# Reading a minibinder interface on pyridoxamine 5'-phosphate oxidase

The target is pyridoxamine 5'-phosphate oxidase from Intrasporangiaceae.

Target sequence: MGTPRAAGESAREQGTREYPTRELPAVDHSGLEVLDFDVALDRLRAVPIGRFAFVHSGEVLVLPVQHVVHGVDVCFRTAGDAKIEVARDHGRVAYEVDAFDPATRTGWSVLVQGTAEIVRDPDETRDLDDLAPAPWLGSLATEREWVRLRPHAITGREVAAPSGS

Starting minibinder, 75 residues: SKVYQIELKVDQEFEKKLSVEKLKELSKEEVEESLEEIKNILLKLIKEAGINEKGRKLLLKKFEKQKEEVREIKN

Modelled complex:
């Protein structure tokens, strides 16, 4: 039986980790490192597809969407009636992105919690249309609404490679 | 990205004070009071973080759009 290695060792002096105005510990209840806000936001920007989670007619739905990040807002265009309805109702929603590398057993996830809405300003929809990349998820030609998730929390977690010695 | 951190804090204040559920309960006068409080929080954050003029314009433009959206929902 060995002494726990995580107990305040100097290798933990990574002054590069930054918690935006947070009091949370450096790891969560499962031992995952909590990502700095700017890192979580950058990873959210870097991946094109996430999972949009919402309630519709009493059922929890989790559906893939192709998103863009505008400021801190997660935006996606959709023709899906359930997604449009929750956005019209200003529903509370979540959005999740992740990446995992099985060869190294590392990975990360970002959770966005917030409120959905329809983008109504034509100048904003034009900006979003210009920002949107080529579609990964089917054709966007019939998509009729931009949905915006205004976040109230953006939190990230990661499994880092074990430290060497 | 102090600008993005401030954007998130402003979104949090809108949800805390002026969510759609709260708008059903608040008078128009109370809504305007809350909008002023959020604007004051935003201006304080801009000053404290030393945000440049470009960032200031972006943050205030977003605030004004959210303010008008809240007013439209309340009407």
């Amino acid at each position: 039986m060995g002494t726990p290695r995580a107990a305040g060792e100097s290798a933990r002096e990574q002054g590069t980790r930054e918690y935006p105005t947070r009091e949370l510990p450096a790891v969560d209840h499962s031992g995952l490192e909590v990502l700095d806000f700017d890192v979580a936001l950058d990873r959210l920007r870097a991946v094109p597809i996430g999972r949009f989670a919402f309630v519709h007619s009493g059922e929890v739905l989790v559906l893939p969407v192709q998103h863009v990040v505008h400021g801190v807002d997660v935006c996606f265009r959709t023709a899906g009636d359930a997604k449009i309805e929750v956005a019209r109702d200003h529903g509370r929603v979540a959005y999740e992105v992740d990446a995992f590398d099985p060869a190294t057993r590392t990975g990360w996830s970002v959770l966005v919690q917030g409120t959905a809405e329809i983008v109504r300003d034509p100048d904003e929809t034009r900006d979003l249309d210009d920002l949107a990349p080529a579609p990964w998820l089917g054709s966007l030609a019939t998509e009729r609404e931009w949905v915006r998730l205004r976040p109230h929390a953006i939190t990230g977690r990661e499994v880092a490679a074990p430290s060497g010695s | 990205s102090k600008v993005y951190q401030i954007e998130l804090k402003v979104d949090q204040e809108f949800e805390k004070k002026l969510s759609v559920e709260k708008l059903k309960e608040l008078s128009k006068e109370e809504v305007e009071e809350s909008l002023e409080e959020i604007k004051n929080i935003l201006l304080k954050l801009i000053k404290e973080a030393g945000i440049n003029e470009k960032g200031r314009k972006l943050l205030l433009k977003k605030f004004e759009k959210q303010k008008e959206e809240v007013r439209e929902i309340k009407n």

Every structure and every verdict on binding here comes from prediction, and none has been measured.

## Binder positions 68 and 1

The first variant is E68K, which reverses a charge on binder helix 4, where Glu68 has no lasting contact with the target. It is predicted to be neutral, so the starting design remains the parent, meaning the best design so far and the basis for the next variant. Lys68 finds no partner either, which probably explains the indifference.

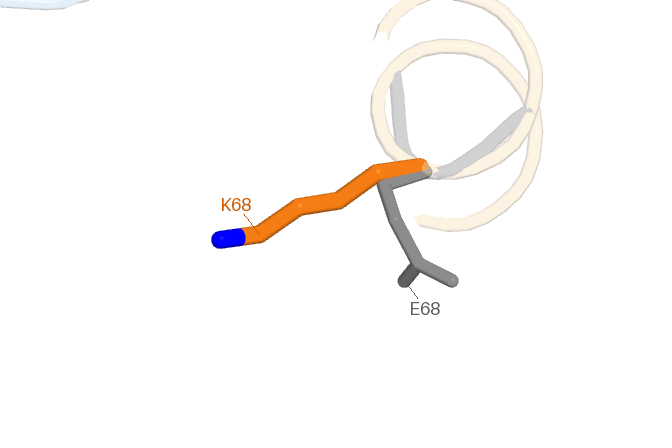
E68K, with the old binder overlaid on the new pose, shows the old side chain in gray and the new in orange, while target residues, blue in close-ups, are too distant to appear. The close-ups each come from a single predicted structure, whose polar contacts are dashed; some don't hold up in repeat predictions, and the text doesn't count them.

S1A changes the binder's first residue, which only grazes target Phe37 and Asp38. The modelled interface holds about level, and the mutation is not kept. Ala1 brushes the same residues, suggesting that the hydroxyl contributes little in this parent.

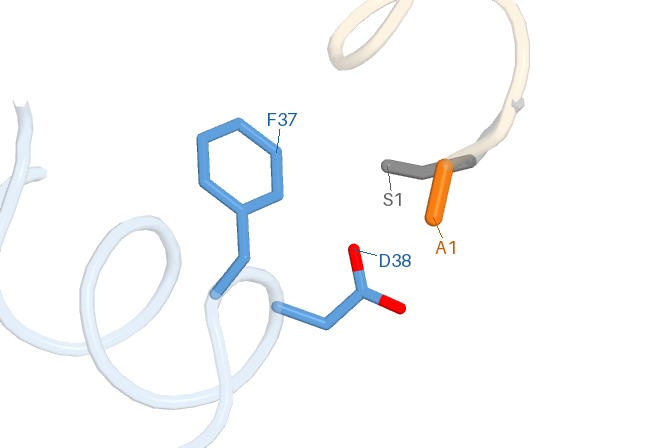
S1A is shown beside target Phe37 and Asp38.

## Polar side chains on helices 1 and 4

E15D shortens an acid on binder helix 1. Glu15 forms a salt bridge with target Arg92, hydrogen-bonds to target Thr115 and rests against target His152. The mutation is predicted to be beneficial, and this variant becomes the parent. Asp15 retains only the salt bridge, so the contacts alone do not explain the gain. Possibly the shorter side chain gives up less freedom when it pairs with the arginine.

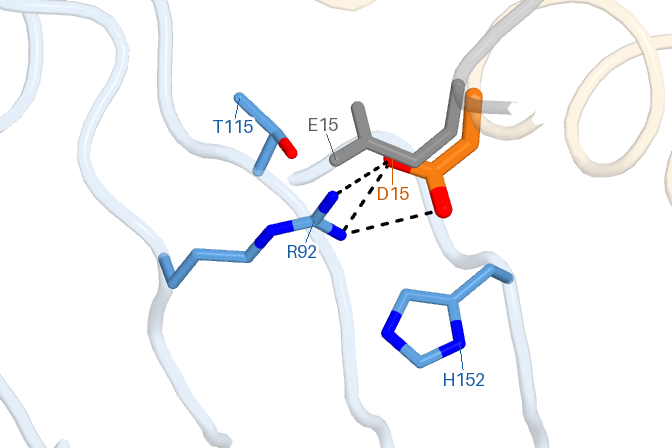
E15D is shown with target Arg92, Thr115 and His152.

In E7N, an amide replaces binder Glu7, which lies against target Val72 and hydrogen-bonds to its backbone. This is predicted to weaken binding, and Glu7 stays. Asn7 still touches Val72 but makes no hydrogen bond, perhaps because it lacks the reach.

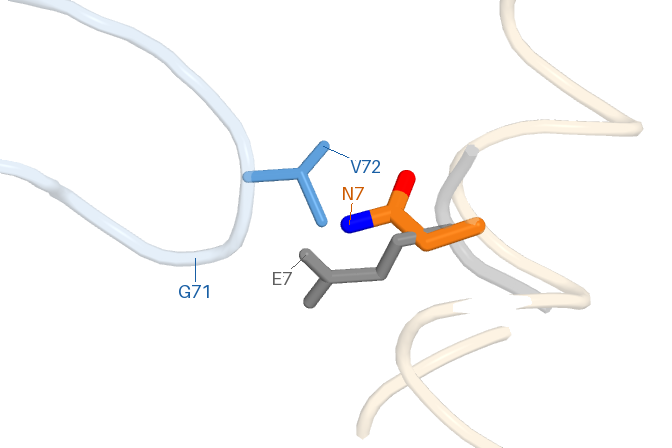
E7N appears next to target Gly71 and Val72.

E69Q neutralizes a binder residue facing a patch of mixed charge: Glu69 pairs with target Arg148 and Arg150 but also sits near target Glu117 and Glu124. The change is predicted to be harmless, without enough benefit to replace the parent. Gln69 hydrogen-bonds to Glu117 and Arg150, and binder Gln5 picks up a contact with target Arg22. Lost attraction and relieved repulsion may roughly cancel.

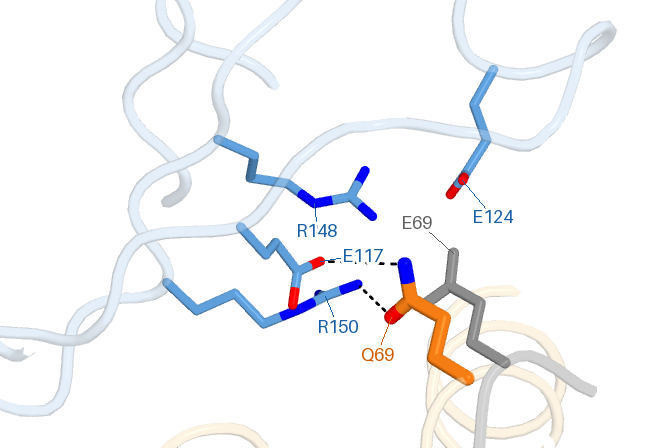
E69Q is drawn among target Glu117, Glu124, Arg148 and Arg150.

## Helix 1 along target Phe37 and His152

Q5Y puts an aromatic ring in place of binder Gln5, which leans on target Phe37. The modelled interface deteriorates sharply, and the variant is dropped. Tyr5 still meets Phe37, but the binder sits differently, suggesting that the ring cannot be accommodated in the parent's arrangement.

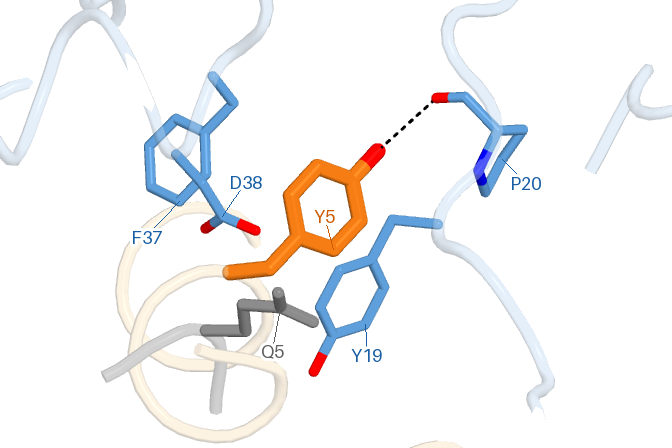
Q5Y is shown with target Tyr19, Pro20, Phe37 and Asp38.

Q12I replaces binder Gln12, which contacts target His152 and hydrogen-bonds to its backbone. It is computed to be strongly unfavorable, so Gln12 is retained. The variant cannot be placed reliably on the target, leaving no new contacts to interpret. A plausible cause is that the branched, nonpolar side chain of isoleucine cannot supply that hydrogen bond.

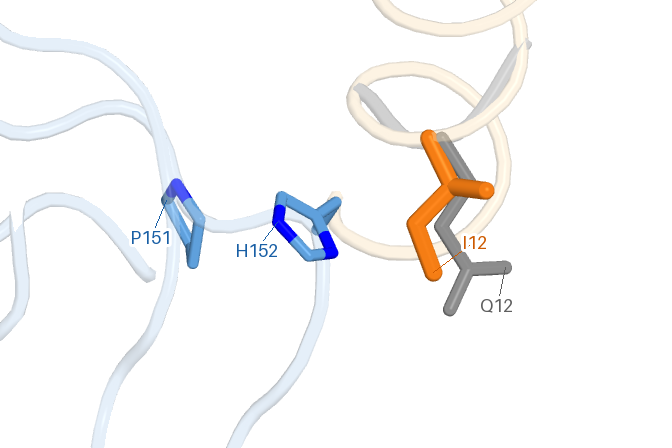
Q12I is overlaid on the parent's pose near target Pro151 and His152.

L8F enlarges binder Leu8, which nestles against target Phe37, Pro151 and His152. The mutation is predicted to strengthen binding and joins E15D in the parent. Phe8 keeps those neighbors and extends to target Ala153 and Ile154, so the broad ring probably fills a largely hydrophobic site more completely. Nearby, binder Gln5 gains a hydrogen bond to target Asp38, while binder Tyr4 loses both its contact with Phe37 and its hydrogen bond to target Arg45.

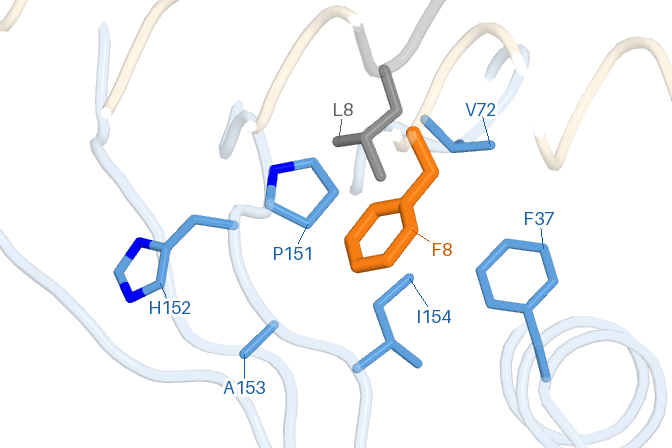
L8F is drawn with target Phe37, Val72 and Pro151 through Ile154.

## Helix 1 and the turn into helix 2

S19Y alters a binder loop, where Ser19 makes no consistent target contact. It is predicted to be highly deleterious and is discarded. No dependable binding arrangement emerges, and the parent's contacts do not say why. The loop may need a small residue to hold its shape, or the ring may crowd the target.

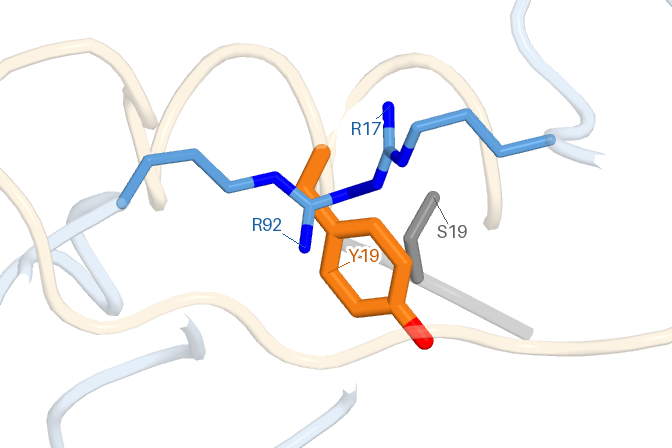
S19Y is superimposed on the parent's pose with target Arg17 and Arg92.

The next variant combines F8K and K16Y. Binder Phe8 occupies the site formed by target Phe37 and Pro151 through Ile154, while binder Lys16 touches target Thr16 and forms a salt bridge with target Glu18. Together the mutations are predicted to be very harmful, and neither is kept. The binder's placement becomes uncertain. Burying a charge at position 8 would probably be costly, but removing the Lys16 salt bridge could also matter, and this variant cannot separate the effects.

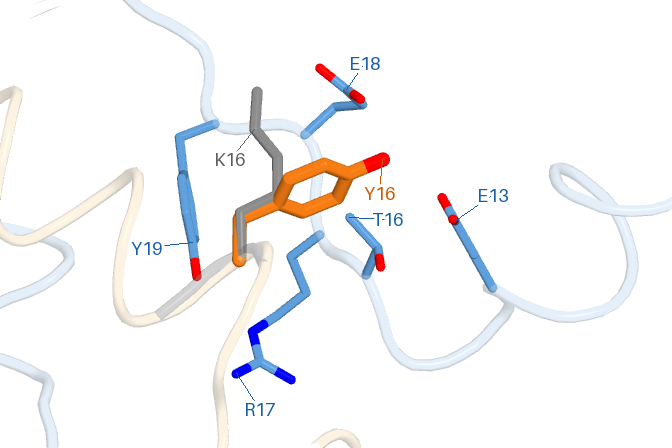
K16Y is laid onto the parent's pose beside target Glu13, Thr16, Arg17, Glu18 and Tyr19.

Q5N removes a methylene from binder Gln5, which now both touches target Phe37 and hydrogen-bonds to target Asp38. This is predicted to weaken binding greatly, and the parent stands. Asn5 keeps the Phe37 contact but loses the hydrogen bond, the binder shifts, and binder Lys65 gains a salt bridge with target Glu124. Since tyrosine also fares badly here, the position seems to need glutamine's particular length and flexibility.

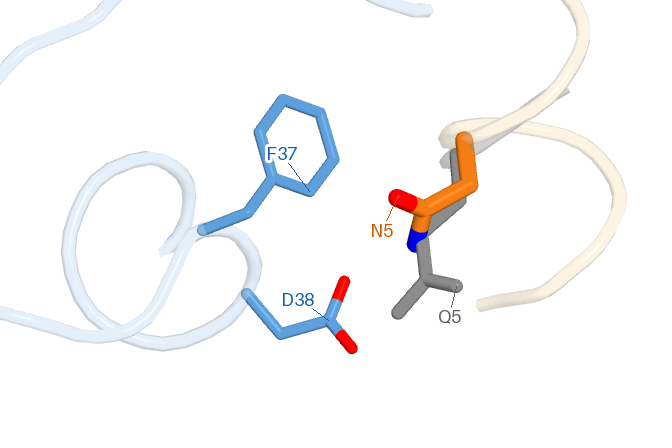
Q5N is shown against target Phe37 and Asp38.

E21D shortens Glu21 on binder helix 2, a residue with no regular partner on the target. The outcome is computed to be neutral, leaving the parent unchanged. Asp21 is similarly unengaged, so the same charge on a shorter side chain probably changes little.

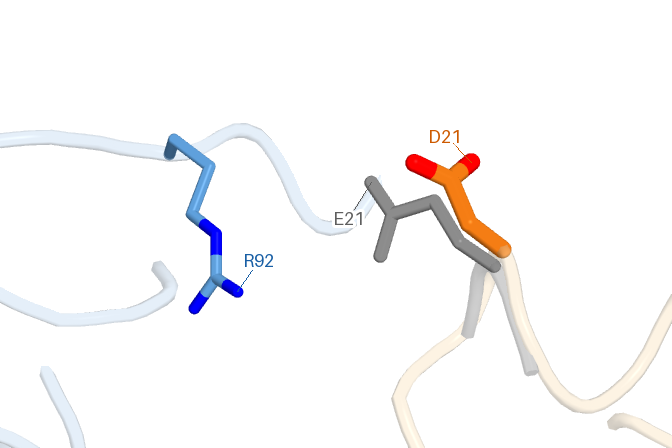
E21D is drawn with target Arg92.

## Helix 1 between target Arg45 and Pro151

F8V places a small, branched side chain where binder Phe8 spans target Phe37 and Pro151 through Ile154. The modelled interface deteriorates severely, and Phe8 remains. The valine variant has no trustworthy docked position. Taken with the gain from leucine to phenylalanine, this suggests that the site needs bulk as well as hydrophobicity. Valine's lower preference for helices may add to the cost.

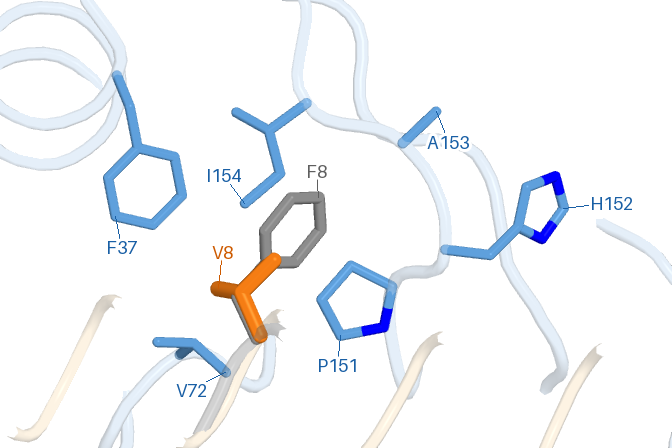
F8V is overlaid on the parent's pose among target Phe37, Val72 and Pro151 through Ile154.

Y4F removes the hydroxyl from binder Tyr4, which lies across target Leu41, Arg45, Gly71 and Val72. The mutation is computed to be unfavorable and is not carried forward. Phe4 touches the same residues, so the contacts offer no clear explanation. One possibility is that a wholly nonpolar side chain is a poorer neighbor for Arg45.

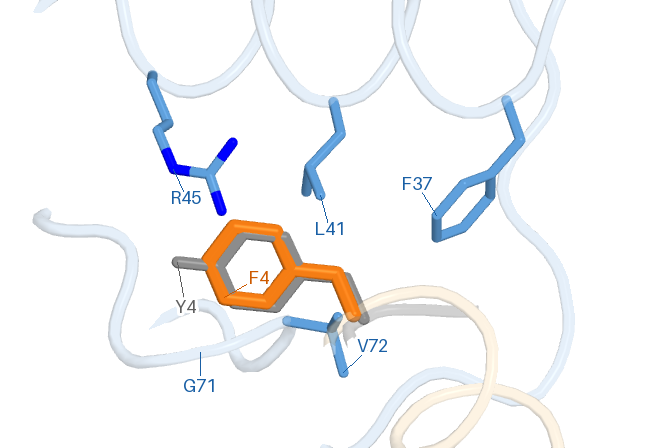
Y4F appears with target Phe37, Leu41, Arg45, Gly71 and Val72.

Y4D and D11S arrive together. Binder Tyr4 covers target Leu41, Arg45, Gly71 and Val72, while binder Asp11 touches target Pro151 and sits close to the like-charged target Asp73. The modelled interface improves greatly, and both mutations enter the parent.

In a shifted pose, Asp4 keeps the Leu41 contact and forms a salt bridge with Arg45, although it also approaches target Asp38. Ser11 stays against Pro151 and hydrogen-bonds to its backbone, and binder Gln66 gains a hydrogen bond to target Arg150. The likely benefit is that an acid appears beside a positive charge while another disappears from beside a negative one. Neither mutation is tested alone, so the credit belongs to the pair.

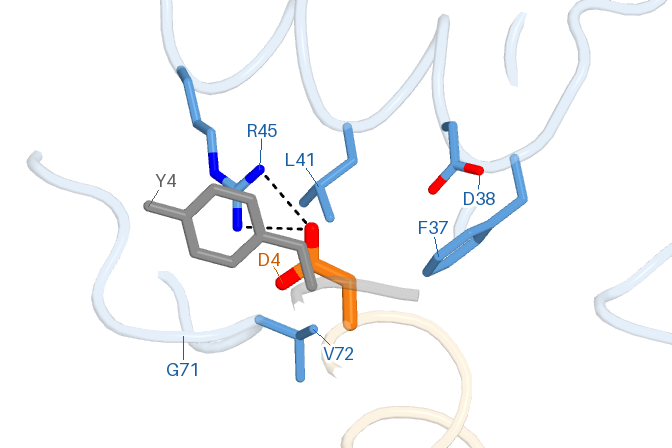
Y4D is shown with target Phe37, Asp38, Leu41, Arg45, Gly71 and Val72.

## Contacts with target Arg92, His90 and Val72

D15Y and V20Y introduce a pair of tyrosines. In the current parent, binder Asp15 pairs with target Arg92 and touches target His152, while binder Val20 rests on target His90. The combination is predicted to be neutral and is not adopted. Tyr15 contacts His152 without the salt bridge, Tyr20 stays on His90, and binder Lys62 loses its salt bridge to target Asp73. The larger rings may make up for the lost charge pairs, or those pairs may contribute little.

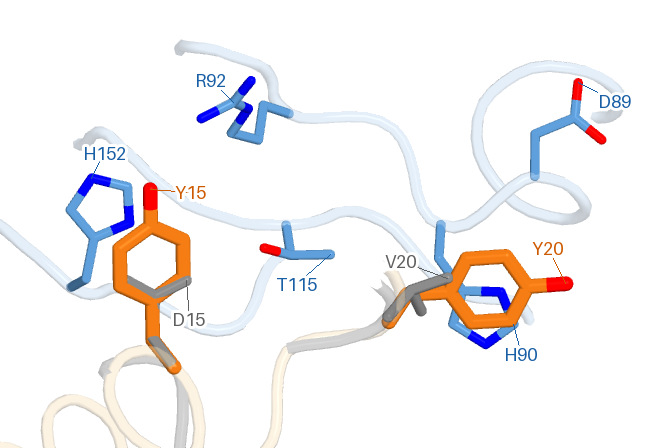
D15Y and V20Y are drawn with target Asp89, His90, Arg92, Thr115 and His152.

E7V swaps in a hydrophobic residue for binder Glu7, which still contacts target Val72 and hydrogen-bonds to its backbone. It is predicted to be harmful, so Glu7 stays. Val7 touches Val72 without the hydrogen bond, and the binder moves: its Asp4 now reaches Val72, while its Lys65 leaves target Glu124. Asparagine and valine are both shorter and uncharged, which suggests that glutamate's reach or charge matters here.

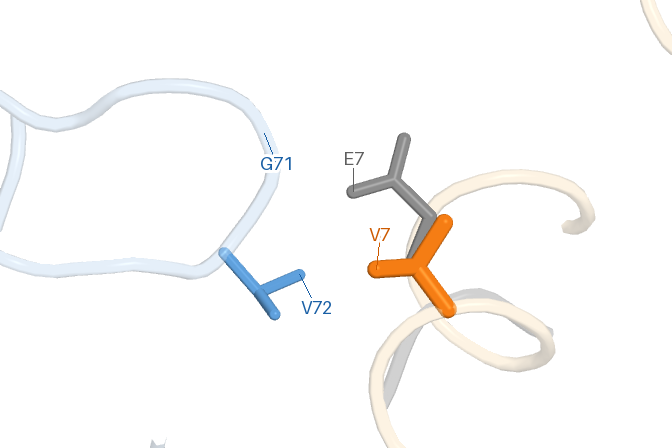
E7V is shown beside target Gly71 and Val72.

## Helix 4 and the surrounding charges

D15N and E69R replace two binder acids. Asp15 forms a salt bridge with target Arg92 and touches target His152, while Glu69 pairs with target Arg148 and Arg150 near target Glu117 and Glu124. Predicted binding is about unchanged, and the parent is retained.

Asn15 hydrogen-bonds to Arg92 and stays against His152. Arg69 switches partners, pairing with the glutamates while sitting near the arginines, so this mixed patch appears to accept either charge. Binder Lys62 loses its salt bridge to target Asp73. Binder Glu7 now touches target Gly71, approaches Asp73 and loses its hydrogen bond to target Val72, a hint that this bond alone does not account for the results at position 7.

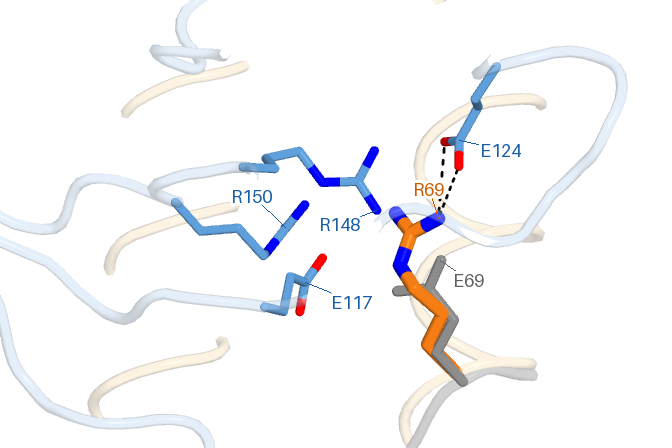
E69R appears among target Glu117, Glu124, Arg148 and Arg150.

I73L changes the branching of binder Ile73, which sits against target His90. The mutation is predicted to be harmless but brings no clear gain, and Ile73 is kept. Leu73 makes the same contact, so either shape seems to serve.

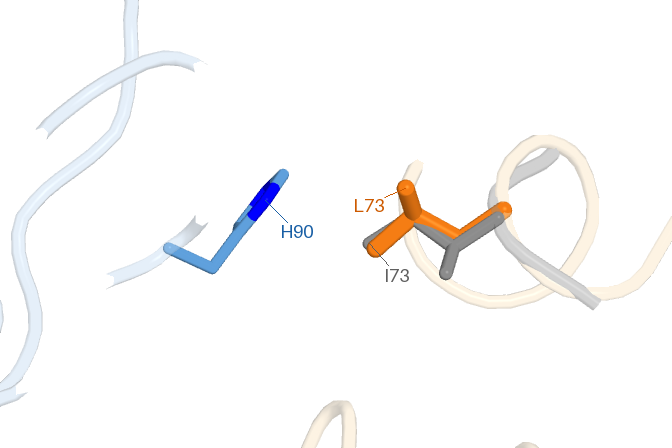
I73L is drawn next to target His90.

## The whole interface

The best design carries Y4D, L8F, D11S and E15D. Its interface is modelled with confidence, and it is computed to be far more favorable than the starting design.

Best design: SKVDQIEFKVSQEFDKKLSVEKLKELSKEEVEESLEEIKNILLKLIKEAGINEKGRKLLLKKFEKQKEEVREIKN

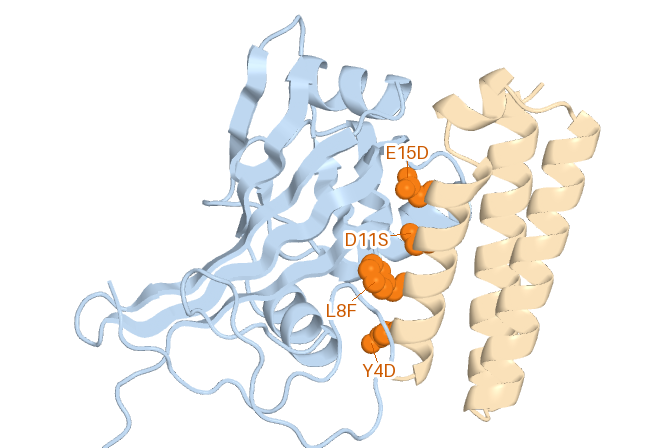
The whole final complex is shown with the target in pale blue, the binder in pale orange and the side chains that differ from the start as orange spheres.

The predictions favor a binder anchored through helix 1, with a large hydrophobic residue at position 8 against target Phe37 and Pro151 through Ile154. Phenylalanine is the best of those tried. Around it they favor long polar side chains: binder Gln5 at target Phe37 and Asp38, binder Gln12 at the backbone of target His152, and binder Glu7 at target Val72. Binder Asp4 and Ser11 are favored as a pair, placing an acid by target Arg45 and a small, neutral hydrogen-bond donor by target Pro151.

At binder position 15, facing target Arg92, aspartate is preferred to glutamate, although uncharged residues are tolerated there in double mutants. Helix 4 appears more permissive at the positions tested, with no clear charge preference at 68 or 69 and room for isoleucine or leucine at 73.

The predictions argue against shrinking binder position 8, and probably against charging it. They also disfavor shorter or bulkier replacements for Gln5, short uncharged residues at 7, and the nonpolar replacements tried at 4 and 12. Tyrosine at binder loop position 19 is best avoided too, even though the serine there has no steady hold on the target.